# Fitting a minibinder to a DUF2507 protein from Marinilactibacillus

The surface this binder covers is mostly helical: a run of hydrophobic side chains and a tryptophan, bordered by charged residues. It belongs to our target, a DUF2507 domain-containing protein from Marinilactibacillus. Every structure we discuss is predicted, and every verdict on binding is computed from those models, not measured.

The target: MHTRLNHEVKSLSEQKMEIQQFESLILLRDRLISNLLGEDIDAILYWAGKDLARNQPVETEIDIVKLFGHYSFGSLSLIEDKKNRKVYKLTGEIVEQRLENSQNPSFSLETGYLSQQLQKLYNIYSEGIYEIKRKKKEVLLTIQMDPKEPVPSV

The starting binder, 89 residues long: SELVRLAREIRRAGESDDESITPRDLRELVERLLGAEPEISATTRFGFALIRGFLKAAERYPPEEVAEVFRALKSALARLAQRAIDEAQ

In silico complex, binder last:
Amino acid sequence: MHTRLNHEVKSLSEQKMEIQQFESLILLRDRLISNLLGEDIDAILYWAGKDLARNQPVETEIDIVKLFGHYSFGSLSLIEDKKNRKVYKLTGEIVEQRLENSQNPSFSLETGYLSQQLQKLYNIYSEGIYEIKRKKKEVLLTIQMDPKEPVPSV
Amino acid sequence: SELVRLAREIRRAGESDDESITPRDLRELVERLLGAEPEISATTRFGFALIRGFLKAAERYPPEEVAEVFRALKSALARLAQRAIDEAQ
């Protein structure tokens, strides 16, 4: 087992392969799919993110953070936790690269995914929005949670 | 051509406020277009296949749960259909 415990410094070959993988993701997400979905991208990908999350069980918020890293959505951290609202910060190299290489990348897939995972985890109706903070090279994900609304069956 | 005829039908359905049109109805139209003689770019065909996938997923949900995304899918399909018409002419 040579994962987190080793704190490995990436070789130049590994760094190049990771950069190429980010470039491929950006080409797909921020160029091809963005062009095809046009102005409807945020609505469509928000729902798609919720659909993906429905099929991925989680037990804790830590599991959600791990899945964000695993899917290369970015590094997710909670920065505000109020009664009916949670705010998360999304950061990391993939987020910075997407912001640098696209004028208006969509983070609605990540937002829908997060909102659905929180809805499942807490059984509270949840909806989200995102806001790009280009100066800080980060994205804020705001999840509103309303225990008075019925949670959809699917 | 058959592709252009289907694309015009898809564009009309995507622009329509007719609530009787379902995700299955649009998916079936898109499948017919994809089965027609290819007169459009591979990228545009990929767009139809992508939206077909979203429509197929949306069919599994109650209509009230997917109303917003279905309106967005209709809008995206209408634009893609127009792109197909322009490419084929």

The binder's helix 3 lays F46, L50 and F54 across the target's hydrophobic patch, and its next loop places Y61 by target W47. Helix 4 runs back past target I44 and D40. Substitutions are always in the binder, and each mutant is compared with the reference, the best design so far.

## 1. F54→Y, A57→E, A58→V

With these substitutions in helix 3, predicted affinity is lower. Y54 still meets target I44 and A48, and E57 and V58 still meet target W47. However, E57 brings a negative charge near target D51. Repulsion is a plausible cause, though the substitutions are not tested separately. The starting design remains the reference.

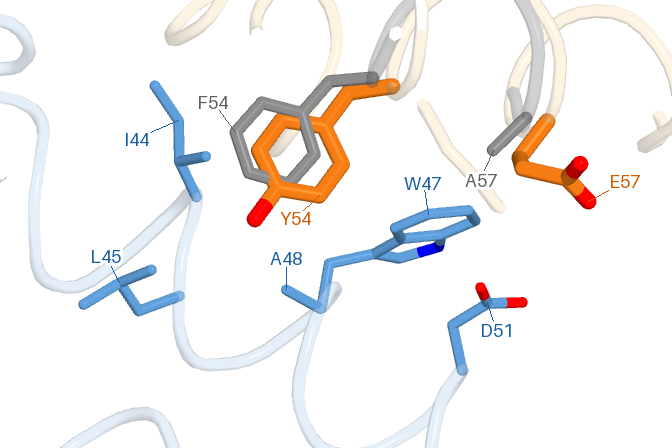
F54→Y and A57→E near target I44, W47, A48 and D51, with old side chains gray, new ones orange and target residues blue. Here and below, any dashes link polar atoms that lie close in one sampled model; the text counts only contacts that most of the models share.

## 2. A76→L

This helix 4 mutant ranks lower. A76 sits against target D40 and hydrogen-bonds to it through the backbone. Leucine reaches target L37 instead, and that bond disappears, as does the one from binder S75 to D40. The larger side chain probably crowds a close approach, so we keep alanine.

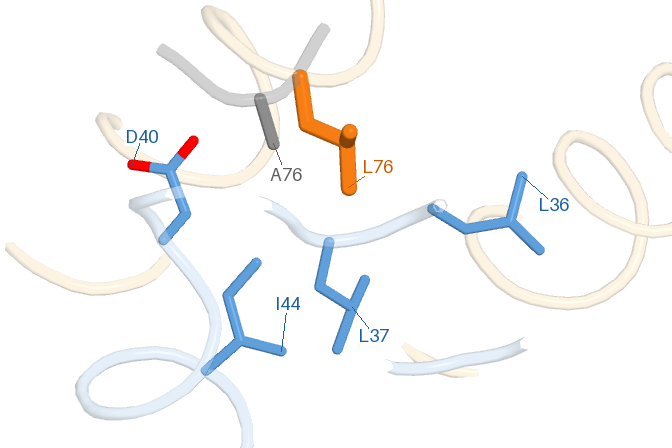
A76→L beside target L36, L37, D40 and I44.

## 3. E15→L, R60→N, E65→P

Together, these substitutions are predicted to make the binder bind more tightly. Positions 15, in helix 1, and 60, in helix 3, have no lasting contact with the target before or after. Position 65 touches target V154 either way. Proline often suits the start of a helix and might steady helix 4, but the contacts do not explain the gain or single out a substitution. All three enter the reference.

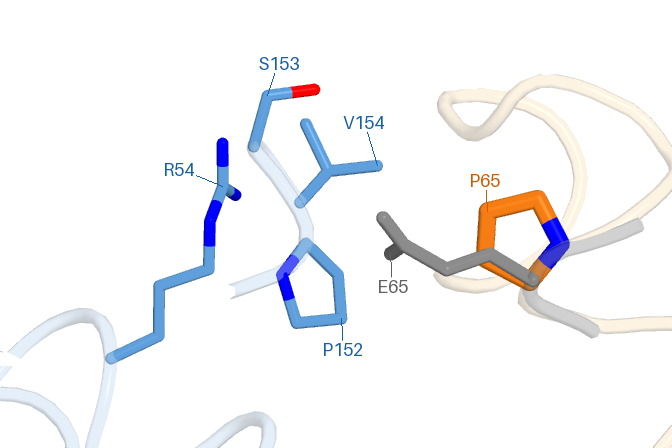
E65→P near target R54, P152, S153 and V154.

## 4. A58→G, P65→Y, A72→E

Here the mutant ranks far lower. In the reference, A58 in helix 3 touches target W47, while P65 and A72 in helix 4 touch target V154 and the D40/I44 pair, respectively. The mutant cannot be placed reliably, so we have no new contacts to read. Glycine may loosen the helix, and glutamate may repel D40. We keep none of these substitutions.

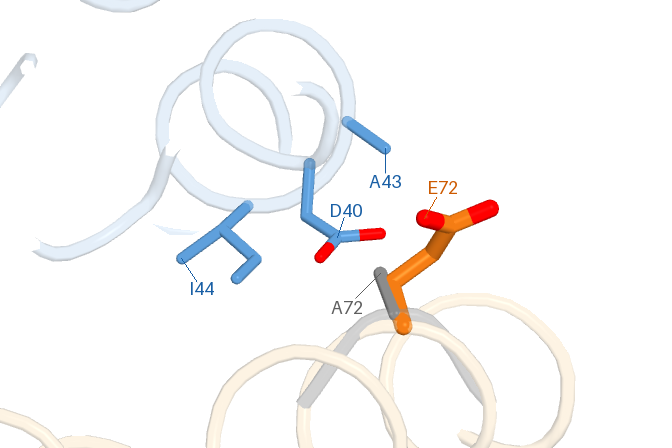
A72→E next to target D40, A43 and I44.

## 5. R79→H

The predicted effect of this helix 4 substitution is strongly negative. R79 forms salt bridges with target E39 and D40 and a hydrogen bond to the backbone of target L37. Histidine, shorter and mostly neutral, only grazes target N35 and L36. Binder A76 also loses its hold on D40, and extra packing along helix 3 evidently fails to compensate. Arginine's reach and charge seem to matter, and it stays.

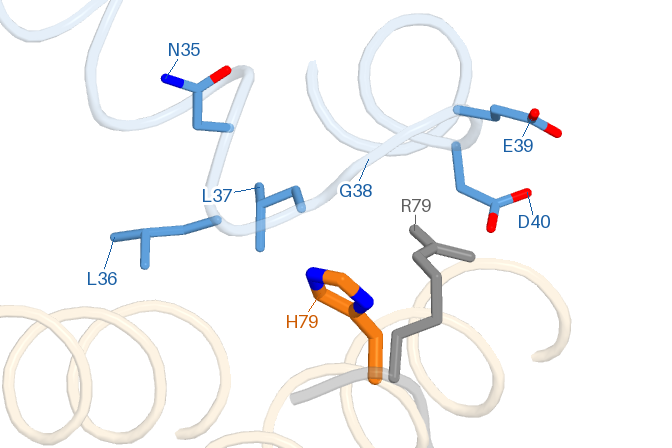
R79→H alongside the target stretch from N35 to D40.

## 6. Y61→M

Methionine in the loop gives a much lower predicted affinity. Y61 lies against target W47, R54 and V154 and hydrogen-bonds to target D51. M61 keeps only the W47 contact, although binder F54 now reaches that tryptophan too. A flexible chain apparently replaces neither the broad ring nor its hydroxyl. The reference is unchanged.

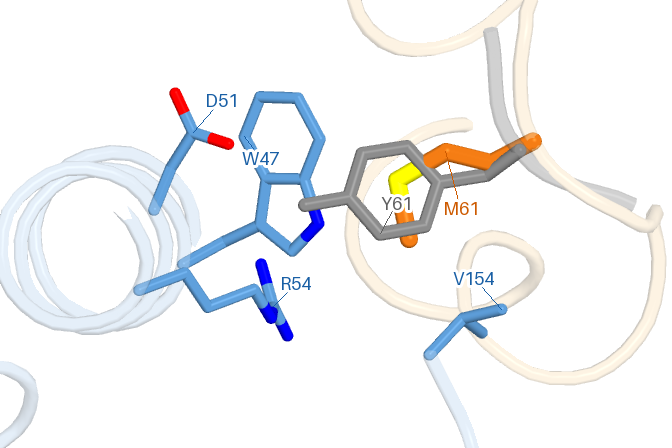
Y61→M among target W47, D51, R54 and V154.

## 7. S75→T

This helix 4 mutant is predicted to bind more weakly. Serine hydrogen-bonds to target D40, whereas threonine merely rests against it. Both carry a hydroxyl, but threonine's extra methyl may stop that group from turning toward the carboxylate. We keep serine.

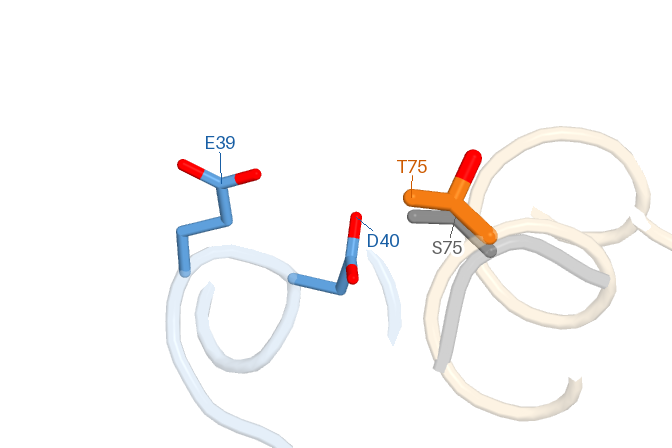
S75→T beside target E39 and D40.

## 8. Y61→F

Phenylalanine at the loop position ranks lower, so tyrosine stays. The ring preserves the contacts with target W47, R54 and V154, but without a hydroxyl it cannot hydrogen-bond to target D51. The loss is smaller than with methionine, suggesting that ring and hydrogen bond each contribute.

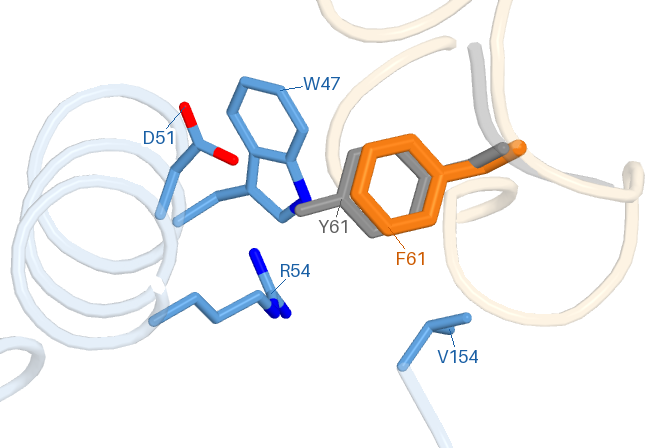
Y61→F with target W47, D51, R54 and V154.

## 9. Y61→W

With tryptophan here, predicted affinity is about the same. W61 covers target W47, R54 and V154, adds packing with target K50 and D51, and hydrogen-bonds to D51, as its ring NH allows. Binder F54 also gains W47, and binder N60 a backbone hydrogen bond to R54. An aromatic ring with a donor seems sufficient, since the extra contacts bring no clear gain. The reference keeps tyrosine.

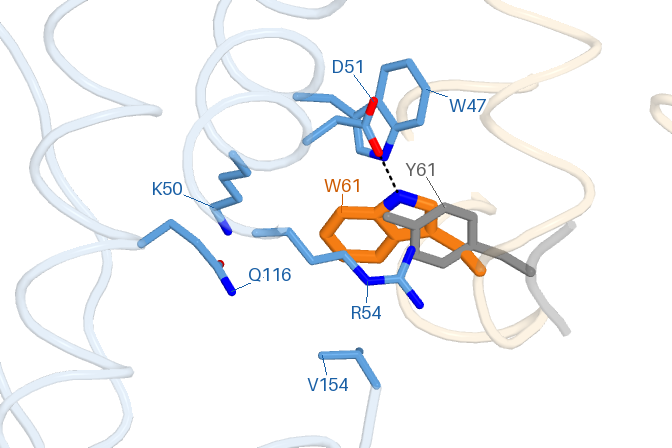
Y61→W surrounded by target W47, K50, D51, R54, Q116 and V154.

## 10. R83→H

The predicted effect is negative, and we retain arginine. Late in helix 4, R83 only brushes target N35 and L36 in the current reference, and histidine makes no consistent contact. So small a change explains little, though arginine's length and charge may help near this acidic region.

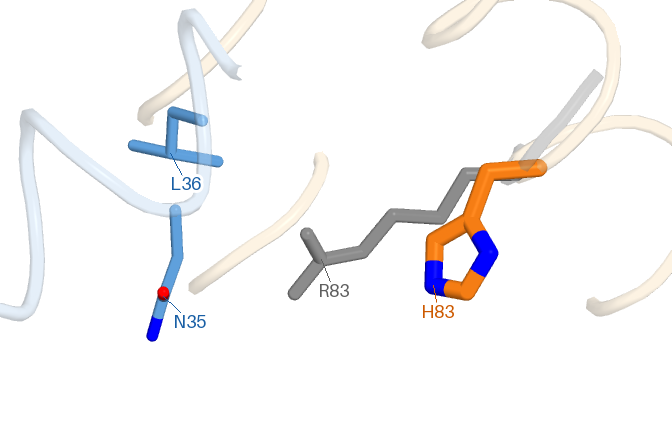
R83→H near target N35 and L36.

## 11. I51→V, Y61→R, A72→I

This combination ranks far lower. Position 51, in helix 3, skims target L37 either way. R61 forms a salt bridge with target D51, but sits near the like charge of target R54 and gives up target W47 and V154. In helix 4, I72 adds target A43 to its contacts, while binder V66 loses W47 and binder A76 loses packing with target D40. Losing the ring at 61 is a likely contributor, given the methionine result. Nothing carries forward.

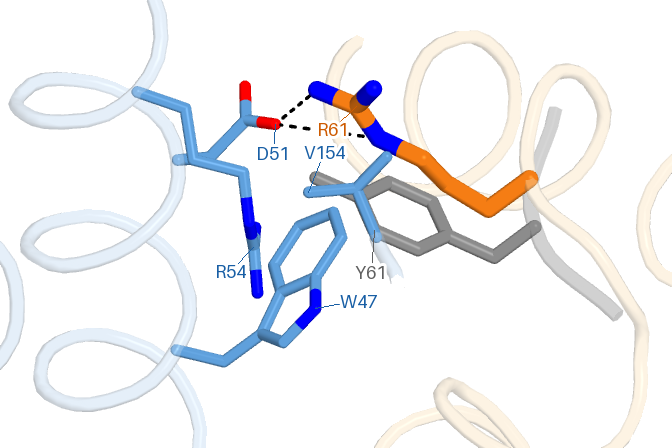
Y61→R among target W47, D51, R54 and V154.

## 12. L50→Y, F54→Y, P65→Q

The mutant ranks about level with the reference, which stays. In helix 3, Y50 keeps target I33 and L37 and adds L36, while Y54 keeps target I44 and A48 and adds W47. Binder L80 gains L36 as binder F46 loses it, and Q65 only skirts the target's tail. The patch seems to accept larger rings, although gains and losses could be cancelling.

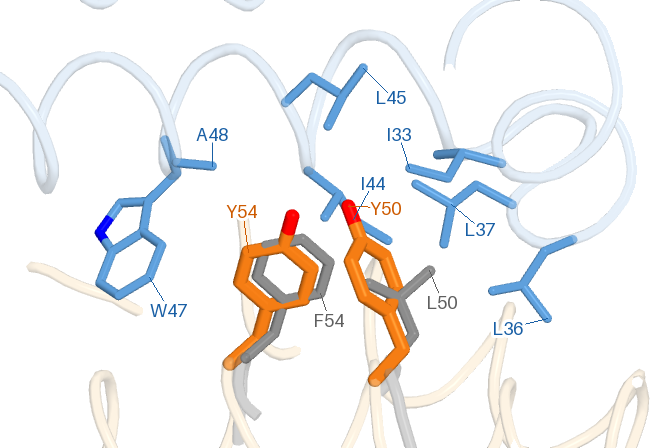
L50→Y and F54→Y over target I33, L36, L37, I44, W47 and A48.

## 13. V66→I

Predicted affinity is higher with this helix 4 substitution. Both side chains lie against target W47, and isoleucine's extra carbon may fill the space beside the ring more snugly. Farther along the helix, binder R83 gains a hydrogen bond to the backbone of target N35, which hints at a small shift in seating. I66 joins the reference.

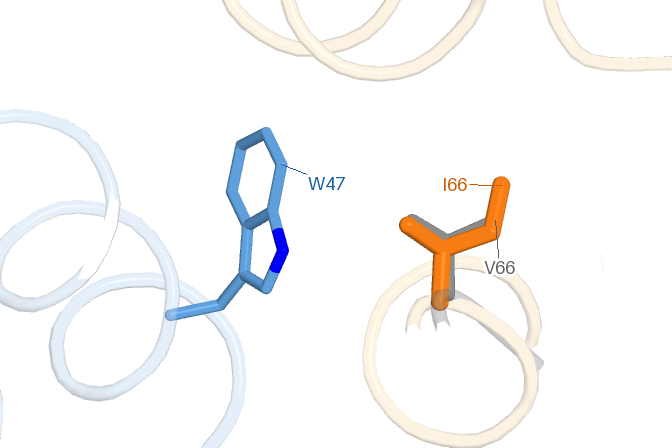
V66→I against target W47.

## 14. T43→L

This helix 3 mutant is predicted to bind much more weakly. Threonine lightly touches target L32 and L36, and leucine meets them more fully. That looks like good hydrophobic matching, so the contacts do not explain the drop. Leucine might disturb the binder's own helix, but that is conjecture. Threonine stays.

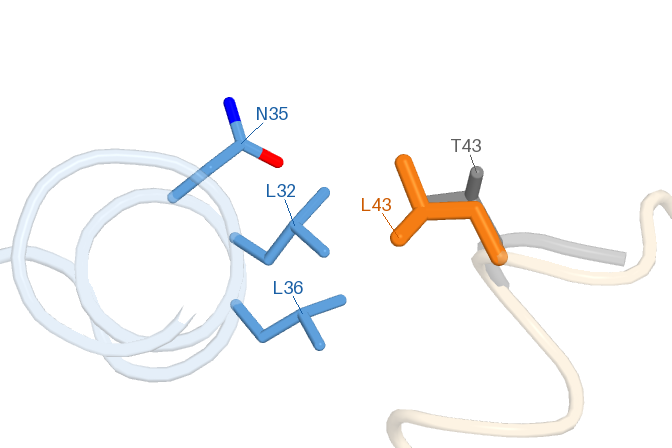
T43→L near target L32, N35 and L36.

## 15. G35→A, K56→R, N60→A

These substitutions rank lower together and are set aside. Position 35, in helix 2, and positions 56 and 60, in helix 3, make no persistent target contact in either design. Yet binder L50 loses target L37, and binder R83 loses its bond to target N35. The effect is presumably indirect, through the binder's shape, and we cannot assign it to one substitution.

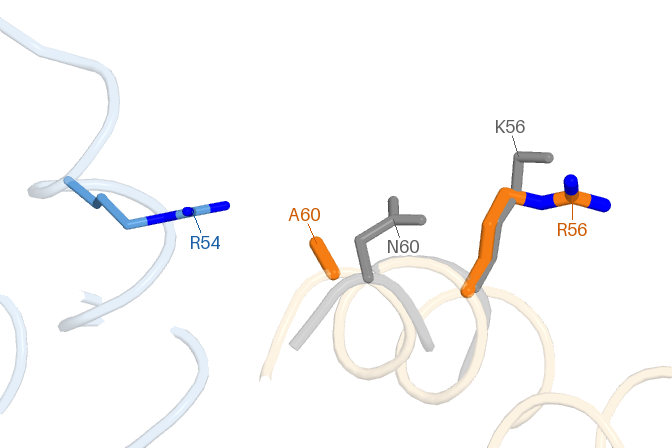
K56→R and N60→A with target R54.

## 16. L73→M

Methionine at this helix 4 position lowers predicted affinity. L73 rests on target I44, and M73 keeps that contact while also reaching target W47. The added contact does not account for a loss; perhaps branched, less flexible leucine simply fits better. We keep leucine.

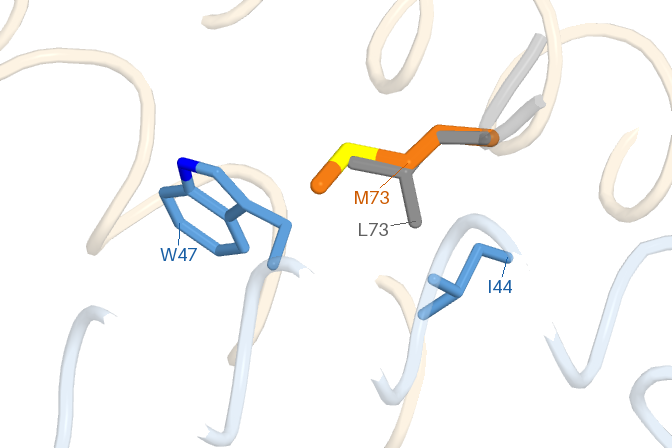
L73→M beside target I44 and W47.

## 17. G47→K, A57→E, R83→G

The predicted effect of this set is strongly negative. In helix 3, G47 hardly meets target L36, whereas K47 lies against target L32 and L36 and hydrogen-bonds to target N35. Binder L50 shifts from target I33 and L37 to L32 and L36, and binder F46 loses L36, suggesting that lysine displaces the helix. Meanwhile, E57 again approaches target D51, and G83 loses the bond to the N35 backbone. Any of these could contribute, and none is kept.

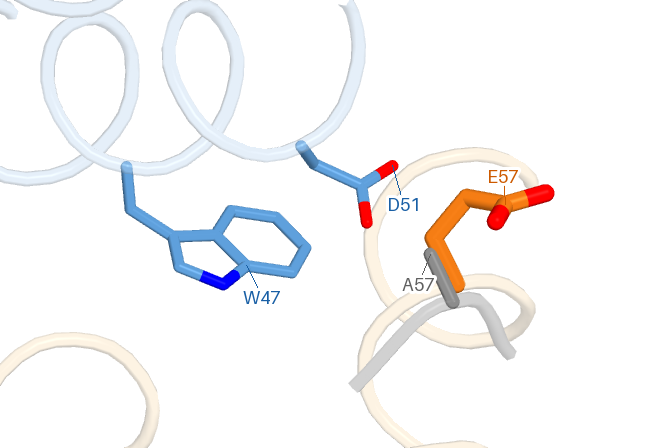
A57→E near target W47 and D51.

## 18. A67→E

This helix 4 mutant ranks lower, leaving the reference unchanged. Neither side chain holds a contact with the target, although binder R83 loses its bond to target N35. Added negative charge may be unwelcome near an acidic surface, but no direct contact explains the result.

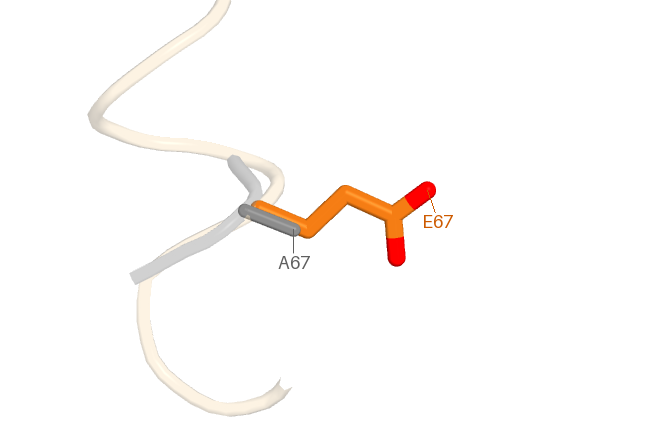
A67→E, with no target residue close enough to be drawn.

## The resulting design and what the target wants

The best design carries E15→L, R60→N, E65→P and V66→I. It ranks far higher than the start, and its interface is predicted with confidence.

Its sequence: SELVRLAREIRRAGLSDDESITPRDLRELVERLLGAEPEISATTRFGFALIRGFLKAAENYPPEPIAEVFRALKSALARLAQRAIDEAQ

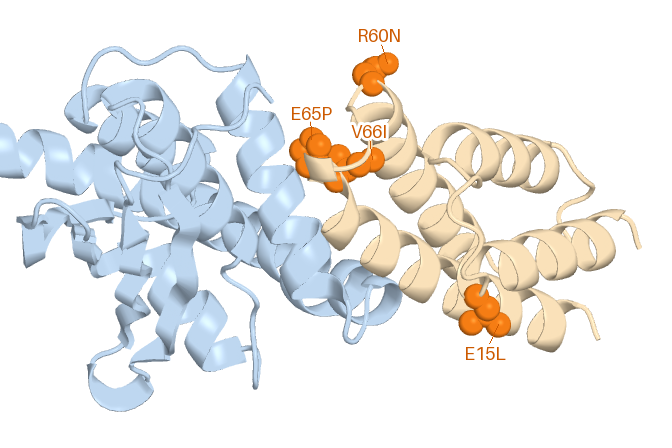
The final complex, with the target pale blue, the binder pale orange and side chains that differ from the start as orange spheres.

The predictions favor a hydrophobic center, with binder F46, L50 and F54 covering target L32, I33, L36, L37, I44 and A48. Tyrosines at 50 and 54 appear tolerated in one combination. Around target W47 and I44, the best design uses binder A57, A58, V69 and A72, with isoleucine preferred over valine at 66 and leucine over methionine at 73. Position 61 does best with an aromatic ring that can donate a hydrogen bond to target D51, either tyrosine or tryptophan.

At the target's acidic E39/D40 edge, the models favor serine at binder position 75, a small residue at 76 and arginine at 79. They also prefer arginine at 83, within reach of target N35.

They argue against leucine at binder positions 43 and 76 and glutamate at 67. Less certainly, since these appear only in combinations, they discourage acids at 57 and 72, lysine at 47 and arginine at 61. On this surface, extra contacts often bring no predicted gain, so the models favor preserving the hydrogen bonds and salt bridges while refining the packing in small steps.